The target is a GNAT family acetyltransferase from Alteromonadales: MLKPISLESELIKLEPITMAHLSDFYNAGNFAEVWRYMQSNPCENIEITRTWISGMIDEMDTGSQIAFVIINKQSNKIVGSTRLFRVNEVDRALEIGHTFISPEFQRSHVNSHAKYLLLEYVFETLAFTRVEICTHEDNLQSRHAIARIGGQFEGILRKNRRAKDGRYRNTALFSIINDEWSQVKANLLKTGQSKEVFSYV

The starting design is an 81-residue minibinder: MTPAQEMENLQYLEFLLERLLPEAEQDPKAPFSAEQIRKMLEITRQMQAGLRQGQSAMGALSPEQQRFFRGFLKELKKLFN

A model of the two together, with the target as the first chain:
Amino acid sequence: MLKPISLESELIKLEPITMAHLSDFYNAGNFAEVWRYMQSNPCENIEITRTWISGMIDEMDTGSQIAFVIINKQSNKIVGSTRLFRVNEVDRALEIGHTFISPEFQRSHVNSHAKYLLLEYVFETLAFTRVEICTHEDNLQSRHAIARIGGQFEGILRKNRRAKDGRYRNTALFSIINDEWSQVKANLLKTGQSKEVFSYV
Amino acid sequence: MTPAQEMENLQYLEFLLERLLPEAEQDPKAPFSAEQIRKMLEITRQMQAGLRQGQSAMGALSPEQQRFFRGFLKELKKLFN
Repeated sequence: MLKPISLESELIKLEPITMAHLSDFYNAGNFAEVWRYMQSNPCENIEITRTWISGMIDEMDTGSQIAFVIINKQSNKIVGSTRLFRVNEVDRALEIGHTFISPEFQRSHVNSHAKYLLLEYVFETLAFTRVEICTHEDNLQSRHAIARIGGQFEGILRKNRRAKDGRYRNTALFSIINDEWSQVKANLLKTGQSKEVFSYV
Repeated sequence: MTPAQEMENLQYLEFLLERLLPEAEQDPKAPFSAEQIRKMLEITRQMQAGLRQGQSAMGALSPEQQRFFRGFLKELKKLFN
């Protein structure tokens, strides 16, 4: 059973979502493009957002999820959201997902810091064995971001998501297992240095 | 970039390519073919070997390998941006 907890790096804070975050969450996600590959856009209007956040809080109260806002420490504004969910206590597995980053911060270190904080907590504190990360099969940017942090492709889940228009979509499934965490951690700590590989072009 | 930094970057590239390979082998929508990734792995390991012998990493490659390496990285960079 997951208990709400805050996590922090030098760049960001991950805080469990509350209704006090409503206005900032809405503003952070009020860009249609961040929801392009998602089942729905919870920031379509602020009342939809309120219902969305209320549902996340209800799920956290059961101990089945932790839904976070991502706060940029320099501006003290919400710049995205992410979750630990689909928790299996017996098999010691869960998913990181429902992640969006505001467009201004998508080419920053925010996502890698968020993944580092969550993976560290899950593998080192909660001692889970498996983390799943999923994205729409056509979201190639997300698929490469997942692979970049160390996610291993396991396959395409067929018709496992239903879009708002009623059409079914496929999902690219990746995972990281506890055996791999030490190497993944080392690579995440080197993220700025790793981009220097493109100096060859 | 120091030789040590260059080695770390090549080791990271190798790590990334190893993660991309299963995707390329299983999914026709993957942006690179498995053959392209295997060739990049060979090149990346050759560059690491060159560094261990005191050569420049690019100097360990033929001109054809250098062109392939740079071309692949240009396409990979588009996916990071």

The site is mostly helical. Binder helix 1 runs from the target's C-terminal region, around Y200, past R148 to R143 and the strand residue F153. The loop after it reaches target E137 and D138, while helix 3 and the binder's tail lie along F198 and H144 and end near R107. Every residue numbered above 100 here is the target's, and the rest are the binder's.

All structures and binding outcomes are computational predictions, not measurements. Each design is made from the best one so far, called the parent.

One would expect the first design, E6→Q + N81→Q, to bind about as tightly as its parent. Q6 still rests against target Y200 but gives up the hydrogen bond, and Q81 only grazes R107 and Q141, which the backbone of N81 bonds to. These polar contacts appear dispensable in this setting. The starting design remains the parent.

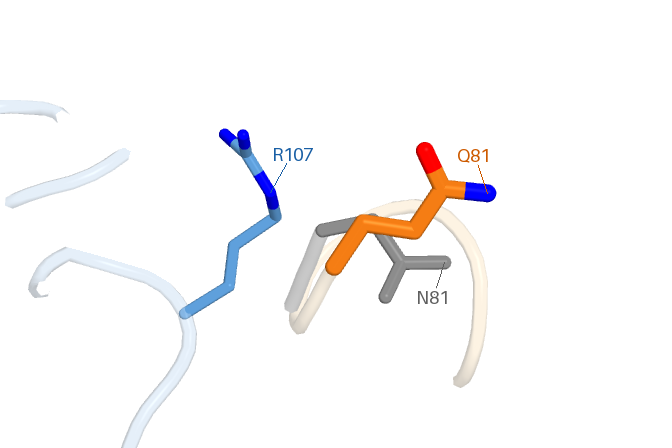
N81→Q beside target R107, with the old side chain in gray, the new one in orange and the target in blue. In every panel, a dashed line is a polar contact in that particular model; the text counts only contacts that most of the models share.

E23→W + L79→Y gives a predicted loss of affinity. In the parent, E23 forms a salt bridge with target R143 and lies against F153 and F174, while L79 touches H144. The variant cannot be placed reliably, so its contacts are unknown. Tryptophan cannot supply the negative charge, a plausible cost, although either replacement could be responsible.

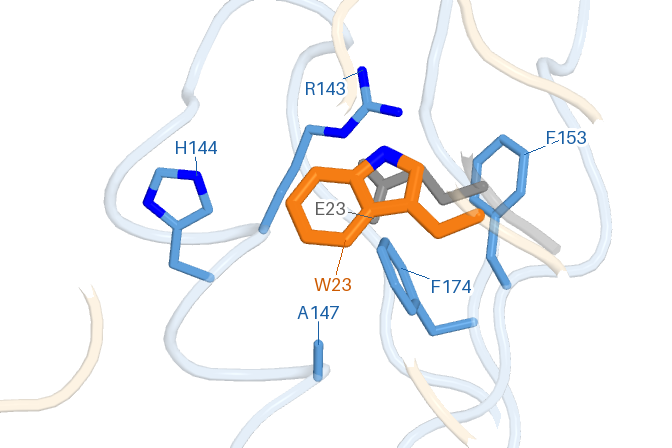
E23→W among target R143, H144, F153 and F174.

In the model, Q26→R seems inconsequential for binding. Arginine keeps the glutamine's contact with target F153 and adds a hydrogen bond to the backbone of E154, but binder D27 loses its own contact with F153. The two changes may offset each other, and the parent stays.

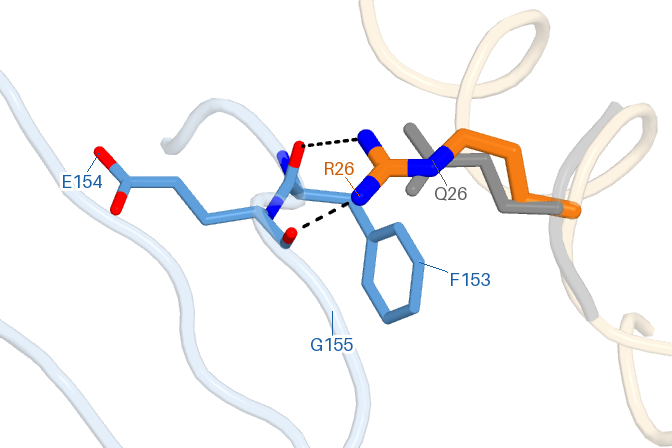
Q26→R alongside target F153, E154 and G155.

Introducing L10→M leaves the predicted affinity essentially unchanged. Methionine, also hydrophobic but more flexible, meets target Y200 as leucine does. Binder M1 joins the residues around that ring while E6 and M47 no longer press against it, which suggests a reshuffle with no net benefit. Leucine is retained.

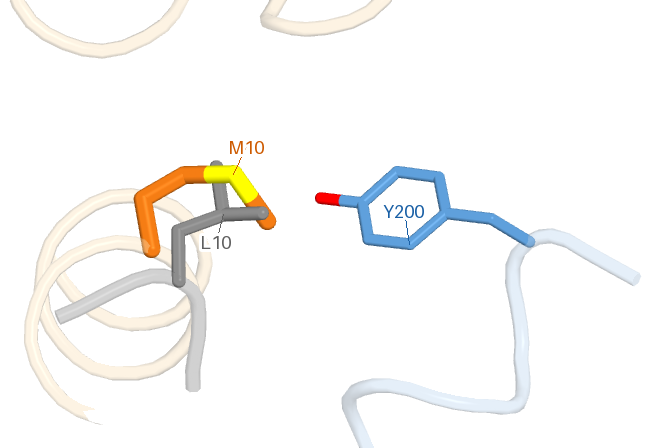
L10→M next to target Y200.

Following N9→K + E23→K, the binder is predicted to bind far less tightly, and it has no dependable bound position. In the parent, N9 sits against target E196 and E23 pairs with R143. A lysine near E196 looks reasonable, whereas one facing R143 turns attraction into repulsion. That makes position 23 the likelier cause, though the two are not tested apart.

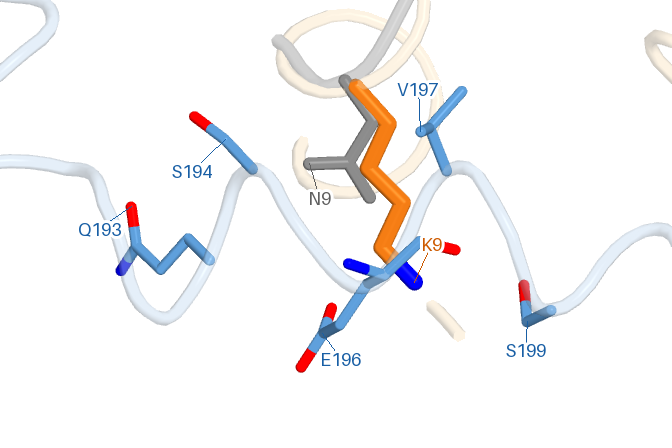
N9→K near target S194, E196 and V197, with the variant laid onto the parent's pose.

One would expect the Y12→E design to bind more tightly than the parent. Tyrosine lies against target N187 and S194, while glutamate instead meets K190, whose positive charge may suit it even without a salt bridge. Farther away, binder L73 gains contact with V197, and F80 with K195. This design becomes the parent.

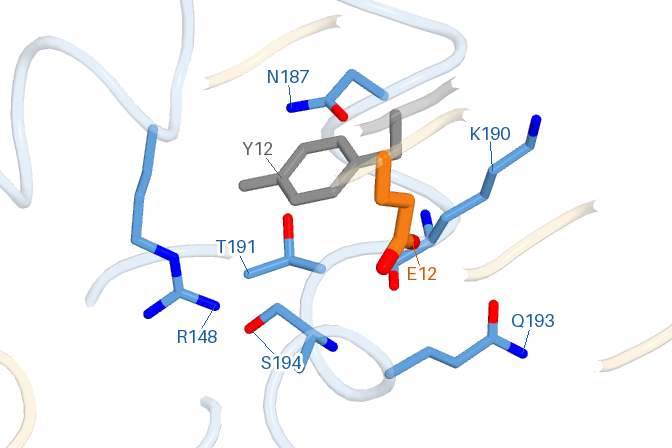
Y12→E amid target R148, N187, K190 and S194.

E8→L + L76→E brings a large predicted loss of affinity, with no trustworthy arrangement of the complex. The parent's E8 touches target K190, and L76 sits against H144 and F198. The pair removes an acid from beside a lysine and puts one against an aromatic surface, where shedding water from a charge is probably costly.

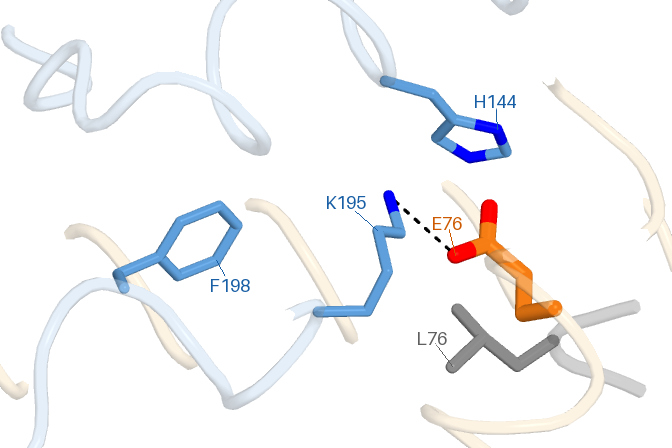
L76→E facing target H144, K195 and F198.

It seems from the model that E8→S + L79→Y is unfavorable to binding. The short serine hardly reaches target K190, and binder E12 also leaves that lysine, pairing with R148 instead. Y79 keeps the contact with H144 and adds L140. These gains apparently fail to compensate, but the cost cannot be assigned to either replacement.

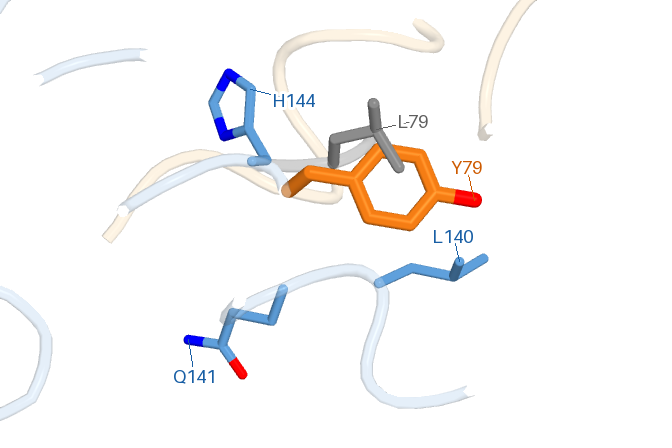
L79→Y beside target L140, Q141 and H144.

Introducing E12→Q + Q26→R increases the predicted affinity. Q12 stays against target K190 and hydrogen-bonds to the backbone of Q193, so a negative charge seems unnecessary here. R26 bonds to the backbone of both F153 and E154, and binder R19 gains a bond to Q183. Q26→R alone is neutral in the starting design, which hints at position 12 or a joint effect. Both replacements carry forward.

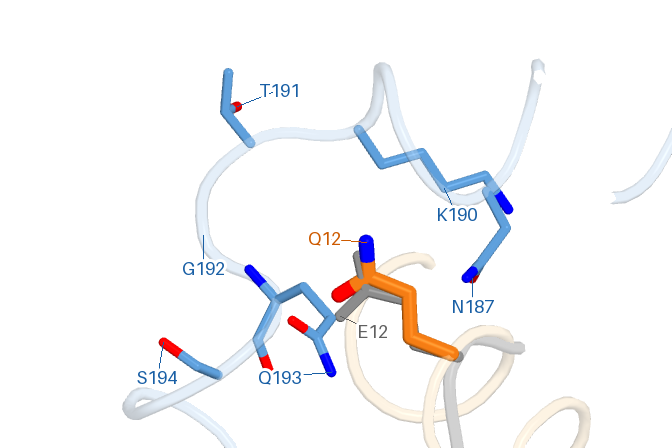
E12→Q near target N187, K190 and Q193.

Following F80→L, the binder is expected to bind about as tightly as the parent. Phenylalanine touches target R148, S194 and F198, whereas leucine keeps F198 and picks up H144. A smaller hydrophobic side chain seems sufficient but offers no advantage alone, and it is not adopted here.

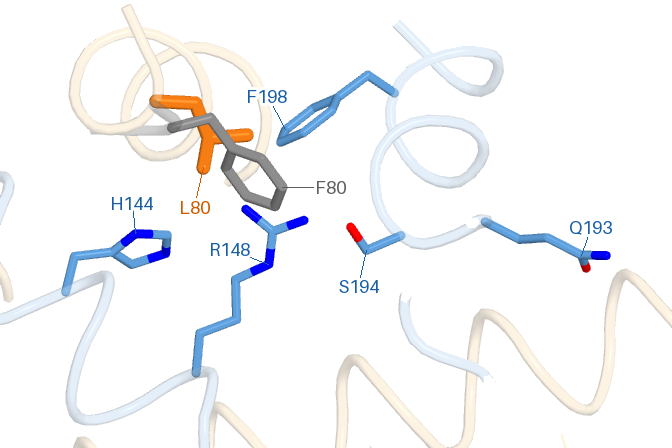
F80→L among target H144, R148, S194 and F198.

One would expect Q12→Y + F15→G + F80→L to bind more tightly than the parent. Y12 trades a hydrogen bond for broad contact across target K190, Q193, S194 and V197. G15 gives up the phenylalanine's contacts with G150, Q183, V184 and N187, perhaps making room for binder R19, which now lies against N187 and bonds to the backbone of R148 in place of G150. L80 keeps F198 and bonds through its backbone to R107. Since F80→L alone is neutral, the gain probably needs at least one of the helix 1 replacements. All three enter the parent.

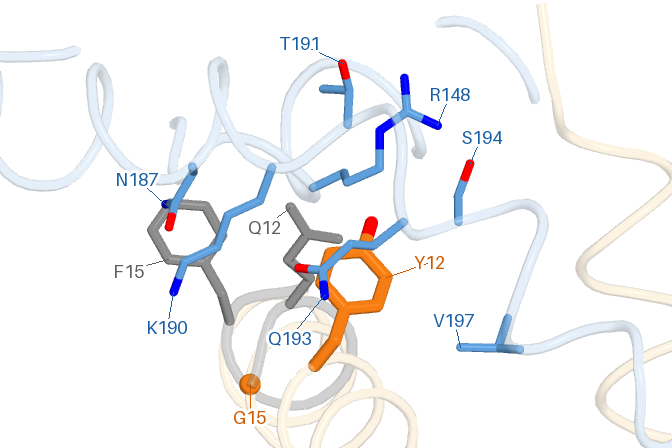
Q12→Y + F15→G with target N187, K190, Q193, S194 and V197.

M1→E + R26→L + N81→H yields a predicted drop in affinity. M1 only brushes target S199, but E1 brings a negative charge close to E196. L26 still touches F153 but cannot make arginine's hydrogen bonds to the strand. H81 exchanges a backbone bond with R107 for bonds to Q106 and Q141. Any of these could contribute, and none is kept.

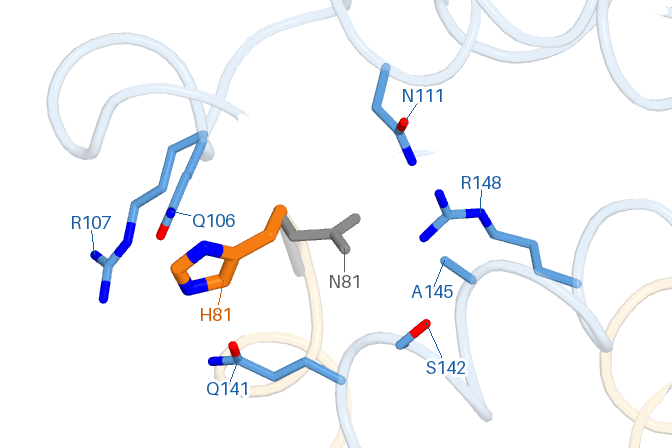
N81→H near target Q106, R107 and Q141.

As modelled, K77→R + N81→D appears favorable to binding. R77 leans on target F198 as lysine does. D81 preserves the backbone bond with R107 and adds a hydrogen bond to N111, contact with A145 and a salt bridge with R148. Binder K78 and L80 also gain contacts with R107. An acid in this basic pocket is the more evident explanation, although it is not isolated. The pair carries forward.

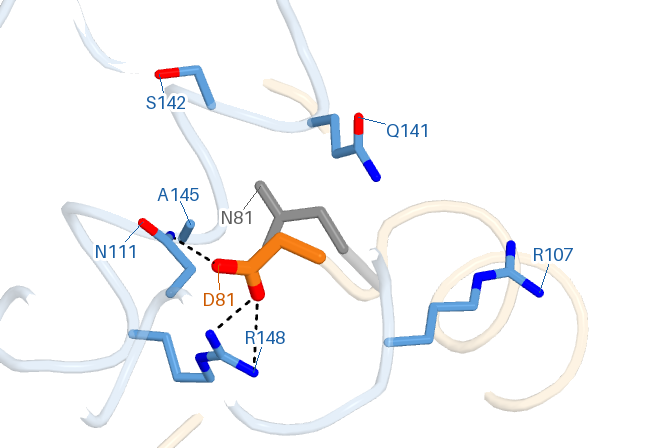
N81→D among target R107, N111, A145 and R148.

Introducing L20→T + K29→W + L76→F sharply decreases the predicted affinity and leaves the binder's placement uncertain. In the parent, L20 covers target H144 and A147, K29 forms salt bridges with E137 and D138, and L76 meets H144 and F198. Reduced hydrophobic contact, lost charge pairing and crowding by a larger ring are all possible causes.

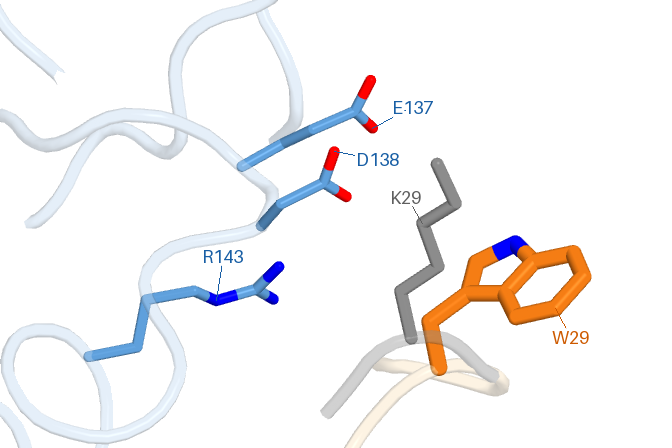
K29→W beside target E137, D138 and R143.

Following E6→A + L20→R + L80→Y, the binder is predicted to bind much less tightly. A6 loses the hydrogen bond to target Y200 and nearly all contact with it. R20 still touches H144 and A147, even bonding to the histidine, but brings its positive charge close to R143. Y80 keeps F198 and trades R107 and Q141 for H144 and R148. Repulsion and lost hydrogen bonds may together outweigh the new contacts.

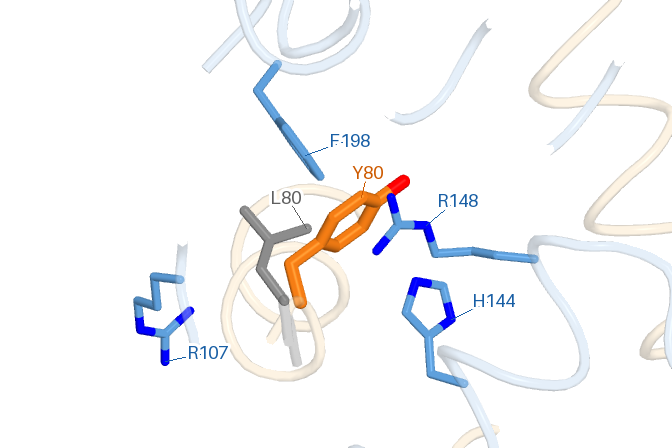
L80→Y amid target R107, H144, R148 and F198.

One would expect R19→Y + L73→F + D81→S to bind far more weakly than the parent. With no reliable structure for the variant, only the old contacts offer clues. R19 bonds to target N187 and the backbone of R148, L73 fits among F198, Y200 and V201, and D81 pairs with the charge of R148. Serine cannot keep that salt bridge, and the two new rings may fit poorly.

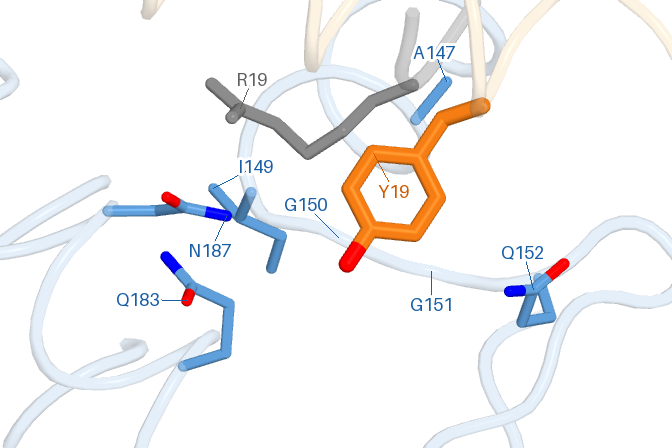
R19→Y near target A147, G150, Q183 and N187.

D27→K + F69→Y + L76→V produces a large predicted loss, and the bound geometry is unresolved. The parent's D27 forms a salt bridge with target R143, which lysine would be likely to repel. The other replacements add a hydroxyl beside Y200 and shorten the side chain that reaches H144 and F198, so charge reversal is only one candidate.

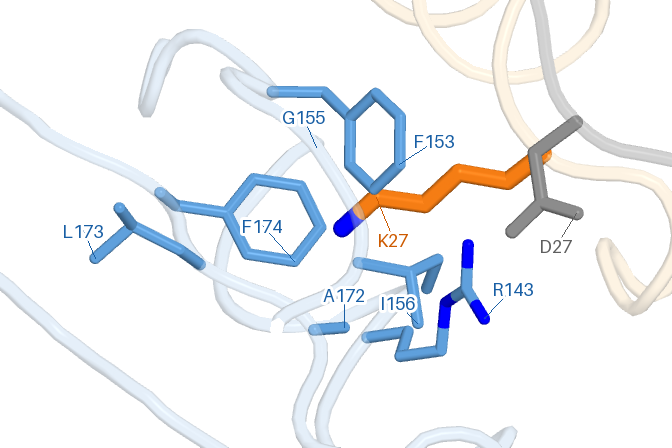
D27→K near target R143, F153 and I156, with the variant superimposed on the parent's pose.

It seems from the prediction that R19→N + L76→N is strongly unfavorable to binding. N19 bonds to the backbone of target A147 and G151 but loses arginine's hold on R148 and N187. N76 makes no lasting contact where leucine meets H144 and F198. Asparagine is plausibly too short for the first position and too polar for the second.

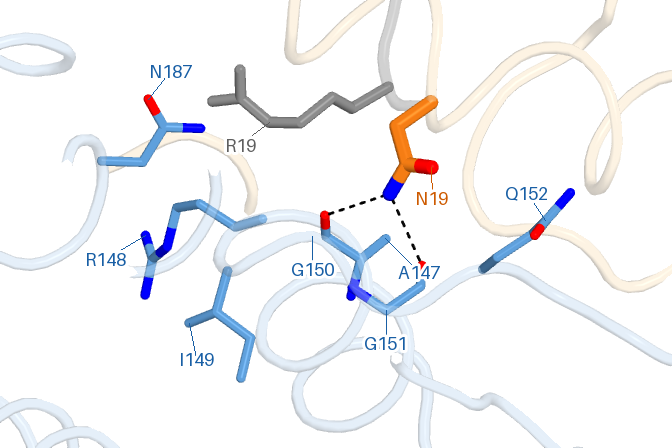
R19→N beside target A147, R148, G151 and N187.

The best design overall is the parent established by K77→R + N81→D, and it is predicted to bind far better than the start. With position 12 back at tyrosine, its net changes are F15→G + Q26→R + K77→R + F80→L + N81→D.

Its sequence is: MTPAQEMENLQYLEGLLERLLPEAERDPKAPFSAEQIRKMLEITRQMQAGLRQGQSAMGALSPEQQRFFRGFLKELRKLLD

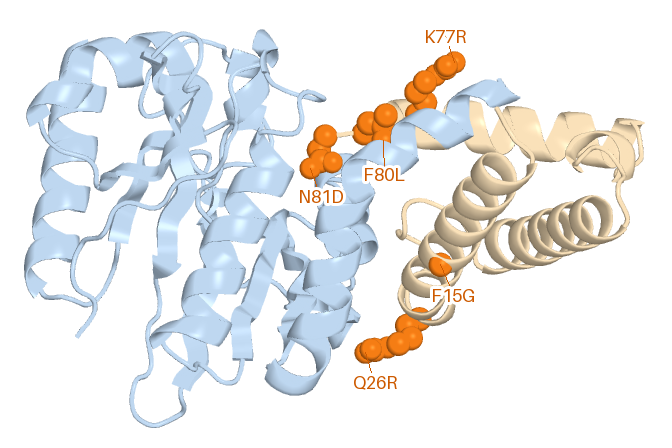
The final complex, with the target in pale blue, the binder in pale orange and the side chains that differ from the start as orange spheres.

The predictions favor a binder with hydrophobic contacts bordered by matched charges. Leucines at binder positions 20, 73, 76, 79 and 80 cover the surface around target H144 and F198, while L10, M47, M58 and F69 gather around Y200. Acids at 23 and 27 face target R143, lysine at 29 faces E137 and D138, and aspartate at 81 reaches N111 and R148. Arginines at 19 and 26 provide long hydrogen-bond donors for the target's backbone.

There is some latitude: position 10 accepts methionine, and position 80 either phenylalanine or leucine. The preference at 12 may depend on its neighbors, since glutamate outperforms tyrosine alongside F15, yet the best design pairs tyrosine with G15.

The predictions disfavor designs that put a positive charge near target R143, through position 20, 23 or 27, and designs that replace R19 or L76. Every replacement tried at 76, whether charged, polar, larger or smaller, accompanies a large predicted loss. These warnings all come from combined replacements, so they remain inferences, but the favored pattern keeps acids beside R143, arginine at 19 and leucine against H144 and F198.